# An antibody Fv against a clam FKBP12-like isomerase

## The starting interface

The starting design is an antibody Fv that sits mainly against the β-strands of its target, an FKBP12-like peptidyl-prolyl cis-trans isomerase from the clam family Veneridae. All structures and binding changes described here are computed predictions, not experimental observations.

Target sequence: MNWSICLIIAVFIWNVDCQTRPVRKYKVKENPSGAKPQSGDRVIVHYTGNLKGVNNTIGTKFDSSRDRNDPFRFTLFKGEVISGWDIAVNSMRVGDRAWFDIPSDLAYGPNGSPPAIPRNADLLFDIELLGIEPRPAPNQASAQNGLL

Starting design: VH: DVQLQESGPSLVKPSQTLSLTCSVTGDSITDPYISWIRKFPGNRLEYMGYVDYDGNTIYNPSLKSRISITRDTSKNQYYLDLNSVTTEDTATYYCANEDFDYWGQGTLVTVSA VL: DIVLTQSPATLSVTPGNSVSLSCRASQSIEYSLHWYQQKSHESPRLLIKYVEFLASGIPSRFRGRGRGTRFRLSINSVETEDFGMYFCQQDSSDTYTFGGGTKLEIK

This is the structural model for those sequences.
Amino acid sequence: MNWSICLIIAVFIWNVDCQTRPVRKYKVKENPSGAKPQSGDRVIVHYTGNLKGVNNTIGTKFDSSRDRNDPFRFTLFKGEVISGWDIAVNSMRVGDRAWFDIPSDLAYGPNGSPPAIPRNADLLFDIELLGIEPRPAPNQASAQNGLL
Amino acid sequence: DVQLQESGPSLVKPSQTLSLTCSVTGDSITDPYISWIRKFPGNRLEYMGYVDYDGNTIYNPSLKSRISITRDTSKNQYYLDLNSVTTEDTATYYCANEDFDYWGQGTLVTVSA
Amino acid sequence: DIVLTQSPATLSVTPGNSVSLSCRASQSIEYSLHWYQQKSHESPRLLIKYVEFLASGIPSRFRGRGRGTRFRLSINSVETEDFGMYFCQQDSSDTYTFGGGTKLEIK
Repeated sequence: MNWSICLIIAVFIWNVDCQTRPVRKYKVKENPSGAKPQSGDRVIVHYTGNLKGVNNTIGTKFDSSRDRNDPFRFTLFKGEVISGWDIAVNSMRVGDRAWFDIPSDLAYGPNGSPPAIPRNADLLFDIELLGIEPRPAPNQASAQNGLL
Repeated sequence: DVQLQESGPSLVKPSQTLSLTCSVTGDSITDPYISWIRKFPGNRLEYMGYVDYDGNTIYNPSLKSRISITRDTSKNQYYLDLNSVTTEDTATYYCANEDFDYWGQGTLVTVSA
Repeated sequence: DIVLTQSPATLSVTPGNSVSLSCRASQSIEYSLHWYQQKSHESPRLLIKYVEFLASGIPSRFRGRGRGTRFRLSINSVETEDFGMYFCQQDSSDTYTFGGGTKLEIK
């Protein structure tokens, strides 16, 4: 039984076996007037990632775009990042910053990403949504280049 | 690990500028965000402000007219200047990283005539 | 500014007993509440980030809970190295603030 699908039809699912733990968001900074990203948008973030240890211990930092002073870009819901990131950033607006507790099932799963990320590792991410890149106009190229 | 150390004068006269340096060293100096915090007599902590990796600053509004936080990334040094000090600025001054998981040892600055 | 009010100001405890420290915010800060320990002649030490996440090297006898305006730090079976000052801090706004502190002392 797939975990997230179980929640669609609550009337028919009484021994609900939805065992995938959700992404949990800890709001740091909100910008309520910020643009909300949509599926297929190219988003710009800063992030810091730590392993999550036992007893909610903050473990080793394994990656940070802030350390490189180089914001990270990806296309939302196109398989470019772990699925927990798609869920996390989809919950944000431009100008938001939040901490996320991402279960291993929505991260690197049973295999991890050696050497930095072990098997079944839950992850803690501090994500700041910096912006959304504009999409090209759908007909601009054909309108501009039709006479050439 | 990262190590932070504050340095500067331990005694400053009223109306002068208090100038402190935070020197950052260690194997993993990867986060250039440095905050300044002070602890007054009586154990009250006050966040003063920070400087980020682009040189942008945020200051506590109560200090905004008197404070300057700057950096020299080639030396991994971060500077606090507090102008027009009074005896109420007597405190132990700390620098800390962005996550506040690394702090300097602190330096006591006394403002006295 | 967001005011953090800590209580009690002083808490006396016999080692081996458990205690709970309170922090109350003047407005909702959701989970943007962190806890620090400062022992005599030492710098502040991060204990707990975002209400409930223990910093590296912090023993599991420390535990945080809360949301919004009411937060608690619990220490199960206090040890002698736990005596000192405890501060809460918020970063919900750009102007970070600290609570006034709770002194944990031996009874």

Numbering is sequential along each chain and follows no antibody scheme.

Light Tyr50 and Phe53 in CDR2, with framework Lys49, cover a patch centred on target Tyr26, Ile58 and Trp99. Beside them, light Leu54 forms backbone hydrogen bonds with target Asn56 and Ile58. Salt bridges join light Glu52 to target Arg24, light Asp94 to target Lys29, and heavy Glu98 to target Arg97. Heavy Thr30 and Tyr53 reach target Asp67 and His46, respectively.

Each step is compared with the parent sequence, meaning the best design up to that point.

## Light CDR2 and the surrounding polar contacts

The first step, heavy Asp54Pro with light Glu52Ile, is inferior by the score. Light Glu52 pairs with target Arg24 and hydrogen-bonds to target Tyr26, whereas isoleucine can do neither and only grazes target Tyr26 and Asn56. Heavy position 54 has little contact to lose, so the missing carboxylate on the light chain is the likelier cause, although proline could also strain the heavy loop.

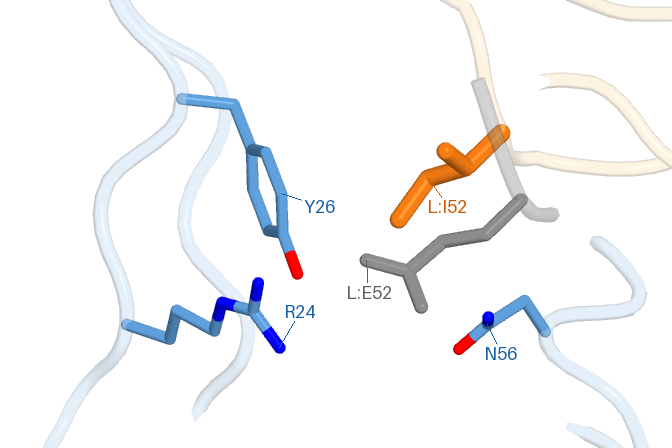
Light Glu52Ile near target Arg24, Tyr26 and Asn56, with the old side chain in gray, the new one in orange and target residues in blue. Each close-up shows one of several predicted models, with close polar atoms joined by dashes; the text goes by what most predictions agree on, which may be fewer bonds.

Light Lys49Tyr/Leu54Phe comes out far behind in the prediction, and the model cannot place the variant reliably. In the parent sequence, light Lys49 lies against target Ile58 and Trp99, while light Leu54 supplies the backbone pairing. Two added rings may crowd this closely fitted region, but their effects cannot be separated.

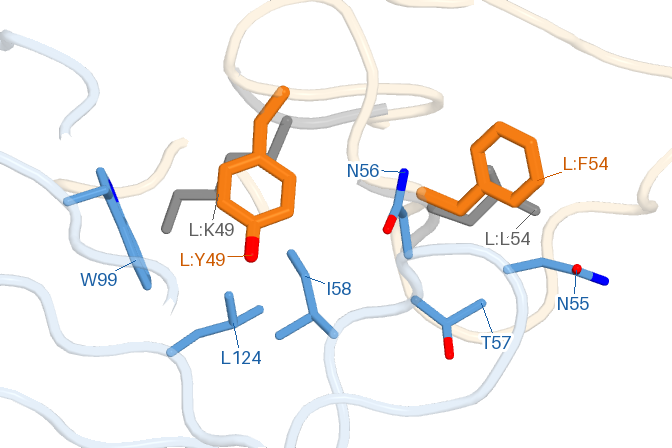
Light Lys49Tyr/Leu54Phe beside target Asn56, Thr57, Ile58 and Trp99.

Heavy Asp54Tyr with light Tyr31Ala scores as inferior. The new heavy tyrosine hydrogen-bonds to target His46 and rests against target Leu130. Light Ala31 still touches target Tyr26 but lacks the hydroxyl that bonded to target Arg24. Additional heavy-chain contacts thus bring no net benefit here, and either change could be responsible.

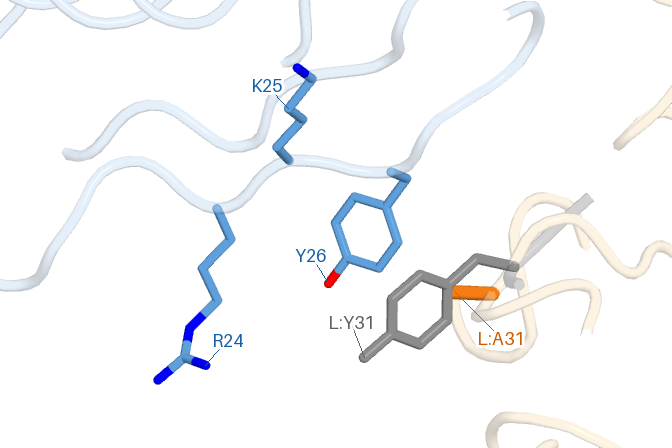
Light Tyr31Ala next to target Arg24, Lys25 and Tyr26.

Combining heavy Tyr53Asn with light Ser32Leu/Ser56Met/Asp94Ile gives a far inferior score and no dependable binding arrangement. The changes remove the ring that bonds to target His46, the serine that bonds to the target Lys27 backbone, and the charge paired with target Lys29. Light Ser56 has only a marginal contact to lose. Giving up several polar contacts together is plausibly too costly.

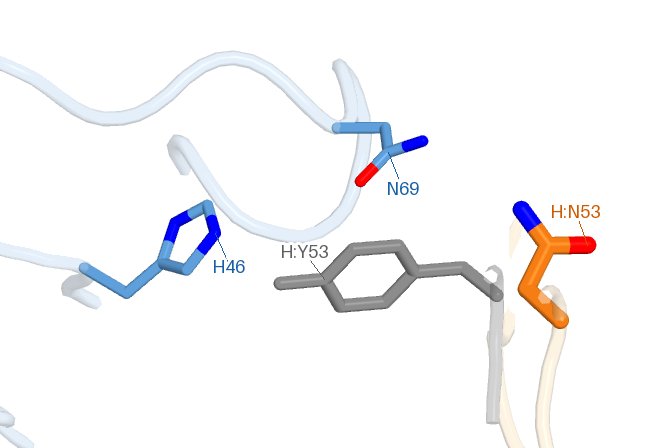
Heavy Tyr53Asn with target His46 and Asn69.

With heavy Thr30Asn and light Glu52Asn, the design falls behind in the prediction. Heavy position 30 loses its hydrogen bond to target Asp67, and light Asn52 retains only a faint contact with target Asn56. Both a hydrophobic and a neutral polar replacement of light Glu52 now accompany a decline, suggesting that its charge matters opposite target Arg24.

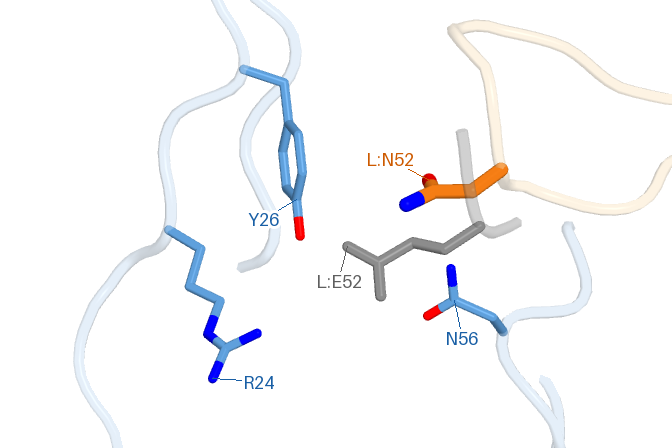
Light Glu52Asn near target Arg24, Tyr26 and Asn56.

## The aromatic patch and heavy CDR2

Light Ser32His/Tyr50Val/Phe53Asn/Ser92Lys is far inferior by the score, leaving the position of the Fv uncertain. It strips out both CDR2 rings that cover target Tyr26 and Trp99, and valine and asparagine probably offer too little surface to replace them. The larger residues at light positions 32 and 92, near target Lys27 and Val28, may add to the loss.

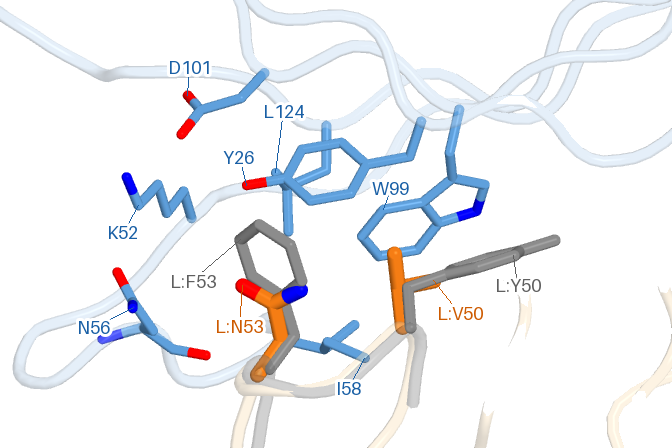
Light Tyr50Val/Phe53Asn, laid onto the earlier design's pose, with target Tyr26, Ile58, Trp99 and Leu124.

Heavy Asp31Phe/Tyr53Arg/Asp54Arg with light Ser32Tyr also lands far behind in the prediction. Heavy Arg53 forms a salt bridge with target Glu128, but heavy Arg54 brings a positive charge close to target Lys29, and heavy Phe31 finds no lasting partner. Light Tyr32 keeps the bond to the target Lys27 backbone, while light Tyr31 and Glu52 each lose a hydrogen bond. Repulsion and a disturbed fit may outweigh the gains, which include a salt bridge from heavy Asp52 to target Lys29.

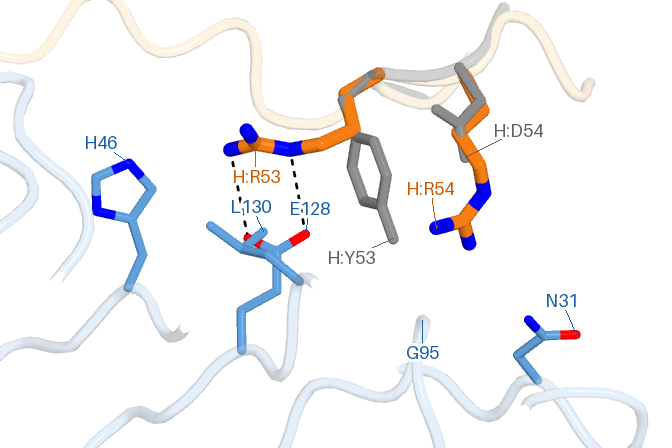
Heavy Tyr53Arg/Asp54Arg near target His46, Glu128 and Leu130, with the old binder laid onto the new pose.

The score for light Tyr50Pro/Phe53Tyr is far inferior. Light Tyr53 adds hydrogen bonds to target Tyr26 and Asp101 but does not keep the contact with target Trp99. Light Pro50 no longer reaches target Val28, and light Lys49 loses touch with target Ile58. Proline, small and conformationally restricted, may loosen the whole patch.

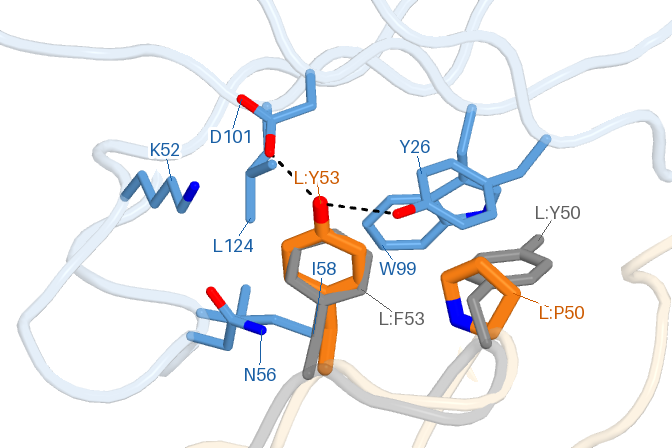
Light Tyr50Pro/Phe53Tyr against target Tyr26, Ile58, Trp99 and Asp101.

Heavy Tyr53Lys with light Phe53Tyr comes out ahead in the prediction and becomes the parent sequence. With light Tyr50 intact, light Tyr53 keeps all the packing of phenylalanine while its hydroxyl bonds to target Tyr26 and Asp101. This points to proline as the problem in the previous step. Heavy Lys53 makes no persistent contact in this model, and light Tyr31 and Ser32 lose their hydrogen bonds, so those bonds appear dispensable. The new hydroxyl may help, but the credit cannot be divided.

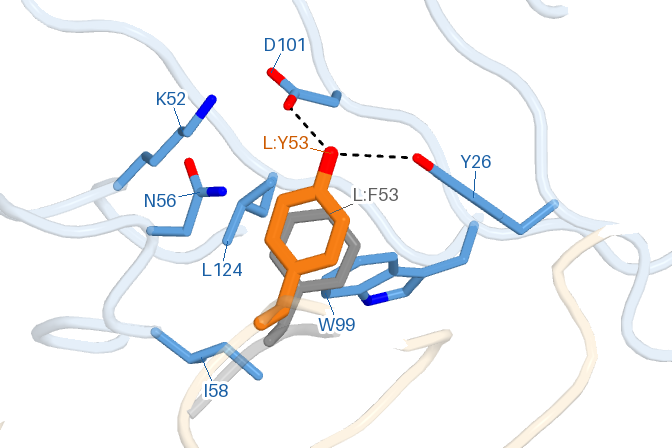
Light Phe53Tyr among target Tyr26, Asn56, Ile58, Trp99, Asp101 and Leu124.

Light Tyr53His/Tyr96Phe is far inferior to this new parent sequence by the score. Histidine keeps the hydrogen bond to target Tyr26 but loses contact with target Asn56, Asp101 and Leu124, and light Glu52 gives up a bond to target Asn56. Since light position 96 stays clear of the target, the smaller, more polar ring probably underfills the site.

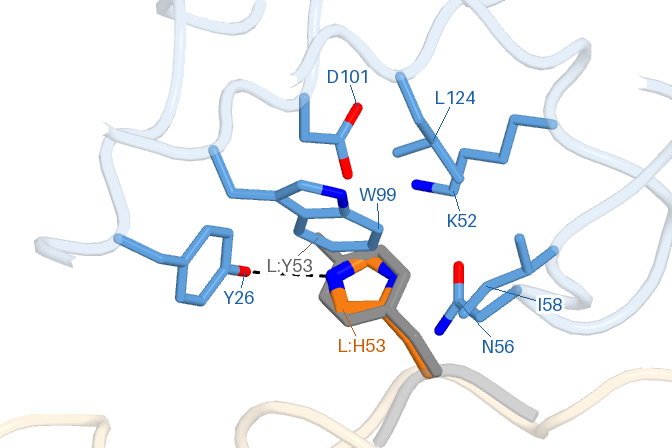
Light Tyr53His among target Tyr26, Asn56, Ile58, Trp99, Asp101 and Leu124.

## The strand from target Tyr26 to Lys29

Heavy Tyr33Glu with light Ser92Tyr proves superior by the score, and both changes are carried forward. Heavy Glu33 turns a glancing contact with target Lys29 into a salt bridge. Light Tyr92, replacing a serine with no stable partner, lies along target Lys27 and makes a backbone hydrogen bond to it. A carboxylate suits a lysine's charged tip and a ring suits its hydrocarbon stem, so both changes may contribute.

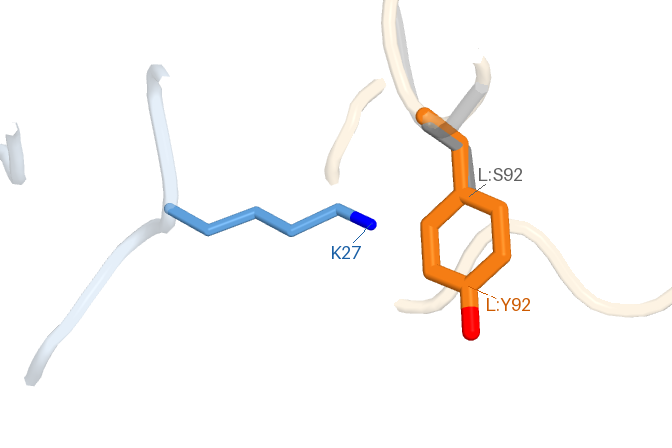
Light Ser92Tyr beside target Lys27.

Light Lys49Gly/Tyr92Arg drops far behind in the prediction. Glycine abandons the contacts with target Ile58 and Trp99. Light Arg92 trades target Lys27 for a salt bridge with target Glu30, and light Ser32 replaces light Tyr50 in bonding to the Lys27 backbone. The new salt bridge apparently cannot make up for the lost packing.

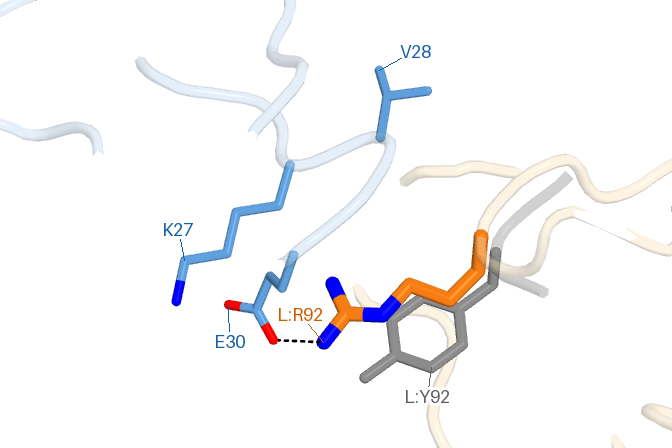
Light Tyr92Arg near target Lys27, Val28 and Glu30, with the old binder laid onto the new pose.

Heavy Thr30Ile with light Tyr31Glu/Ala55Met/Thr95Leu moves ahead in the prediction, and all of these changes enter the parent sequence. The contacts do not explain the gain. Light Glu31 touches target Tyr26 as tyrosine did, heavy Ile30 and light Met55 only brush the target, and light Leu95 stays away from it. Added negative charge near a basic strand is one possibility.

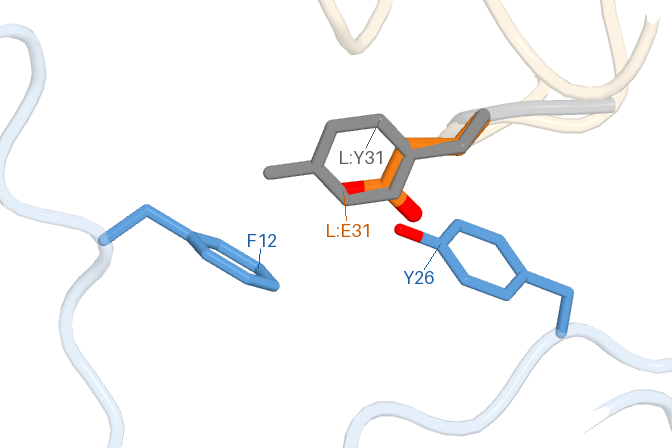
Light Tyr31Glu with target Phe12 and Tyr26.

Light Ser32Asn/Tyr53Phe/Tyr92Asp/Ser93Thr is about level by the score and is not adopted. Light Phe53 preserves the packing without the hydroxyl's bonds, light Asp92 keeps only slight contact with target Lys27, and light Thr93 has no partner. Meanwhile, light Asn32 bonds to the target Lys27 backbone and light Glu30 forms a salt bridge with that lysine. Gains may offset losses, and neither replaced tyrosine appears indispensable.

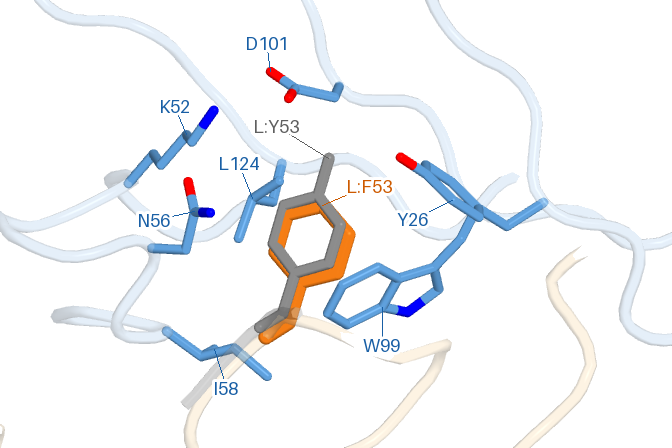
Light Tyr53Phe among target Tyr26, Ile58, Trp99, Asp101 and Leu124.

## The interface as a whole

The best design carries heavy Thr30Ile/Tyr33Glu/Tyr53Lys and light Tyr31Glu/Phe53Tyr/Ala55Met/Ser92Tyr/Thr95Leu. It comes out far ahead of the starting design in the prediction, with a confidently modelled interface. In this model heavy Lys53 pairs with target Glu128, while heavy Asp99 lies near the like charge of target Asp126.

Final design: VH: DVQLQESGPSLVKPSQTLSLTCSVTGDSIIDPEISWIRKFPGNRLEYMGYVDKDGNTIYNPSLKSRISITRDTSKNQYYLDLNSVTTEDTATYYCANEDFDYWGQGTLVTVSA VL: DIVLTQSPATLSVTPGNSVSLSCRASQSIEESLHWYQQKSHESPRLLIKYVEYLMSGIPSRFRGRGRGTRFRLSINSVETEDFGMYFCQQDYSDLYTFGGGTKLEIK

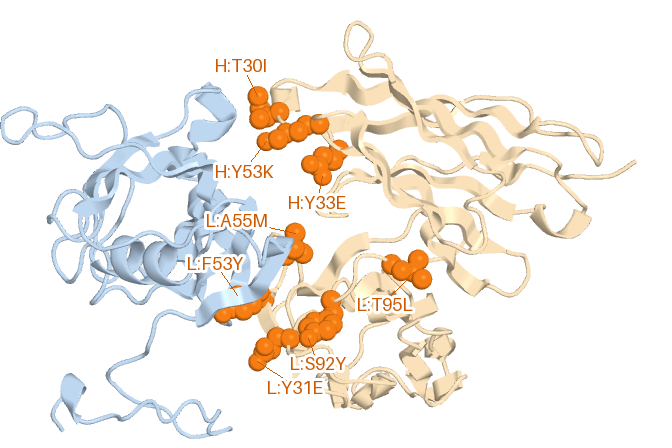
The final complex, with the target in pale blue, the binder in pale orange and side chains that differ from the start as orange spheres.

The predictions favor a light-chain core covering target Tyr26, Ile58, Trp99 and Leu124. It consists of lysine at position 49, tyrosine at 50, and tyrosine or phenylalanine at 53, with Leu54 maintaining the backbone pairing. Around it they favor carboxylates facing basic residues: light Glu52 for target Arg24, heavy Glu33 for target Lys29, and heavy Glu98, never varied, for target Arg97. Target Lys27 can be met by a ring at light position 92 or by nearby polar and acidic groups.

Designs fare worse in the predictions when they shrink the core rings, replace light Lys49, neutralize light Glu52, put bulk at light position 32, or bring positive charge near target Lys29. Because changes always come in combination, these preferences are inferences, but new contacts at the rim do not rescue any variant here in which the core is thinned.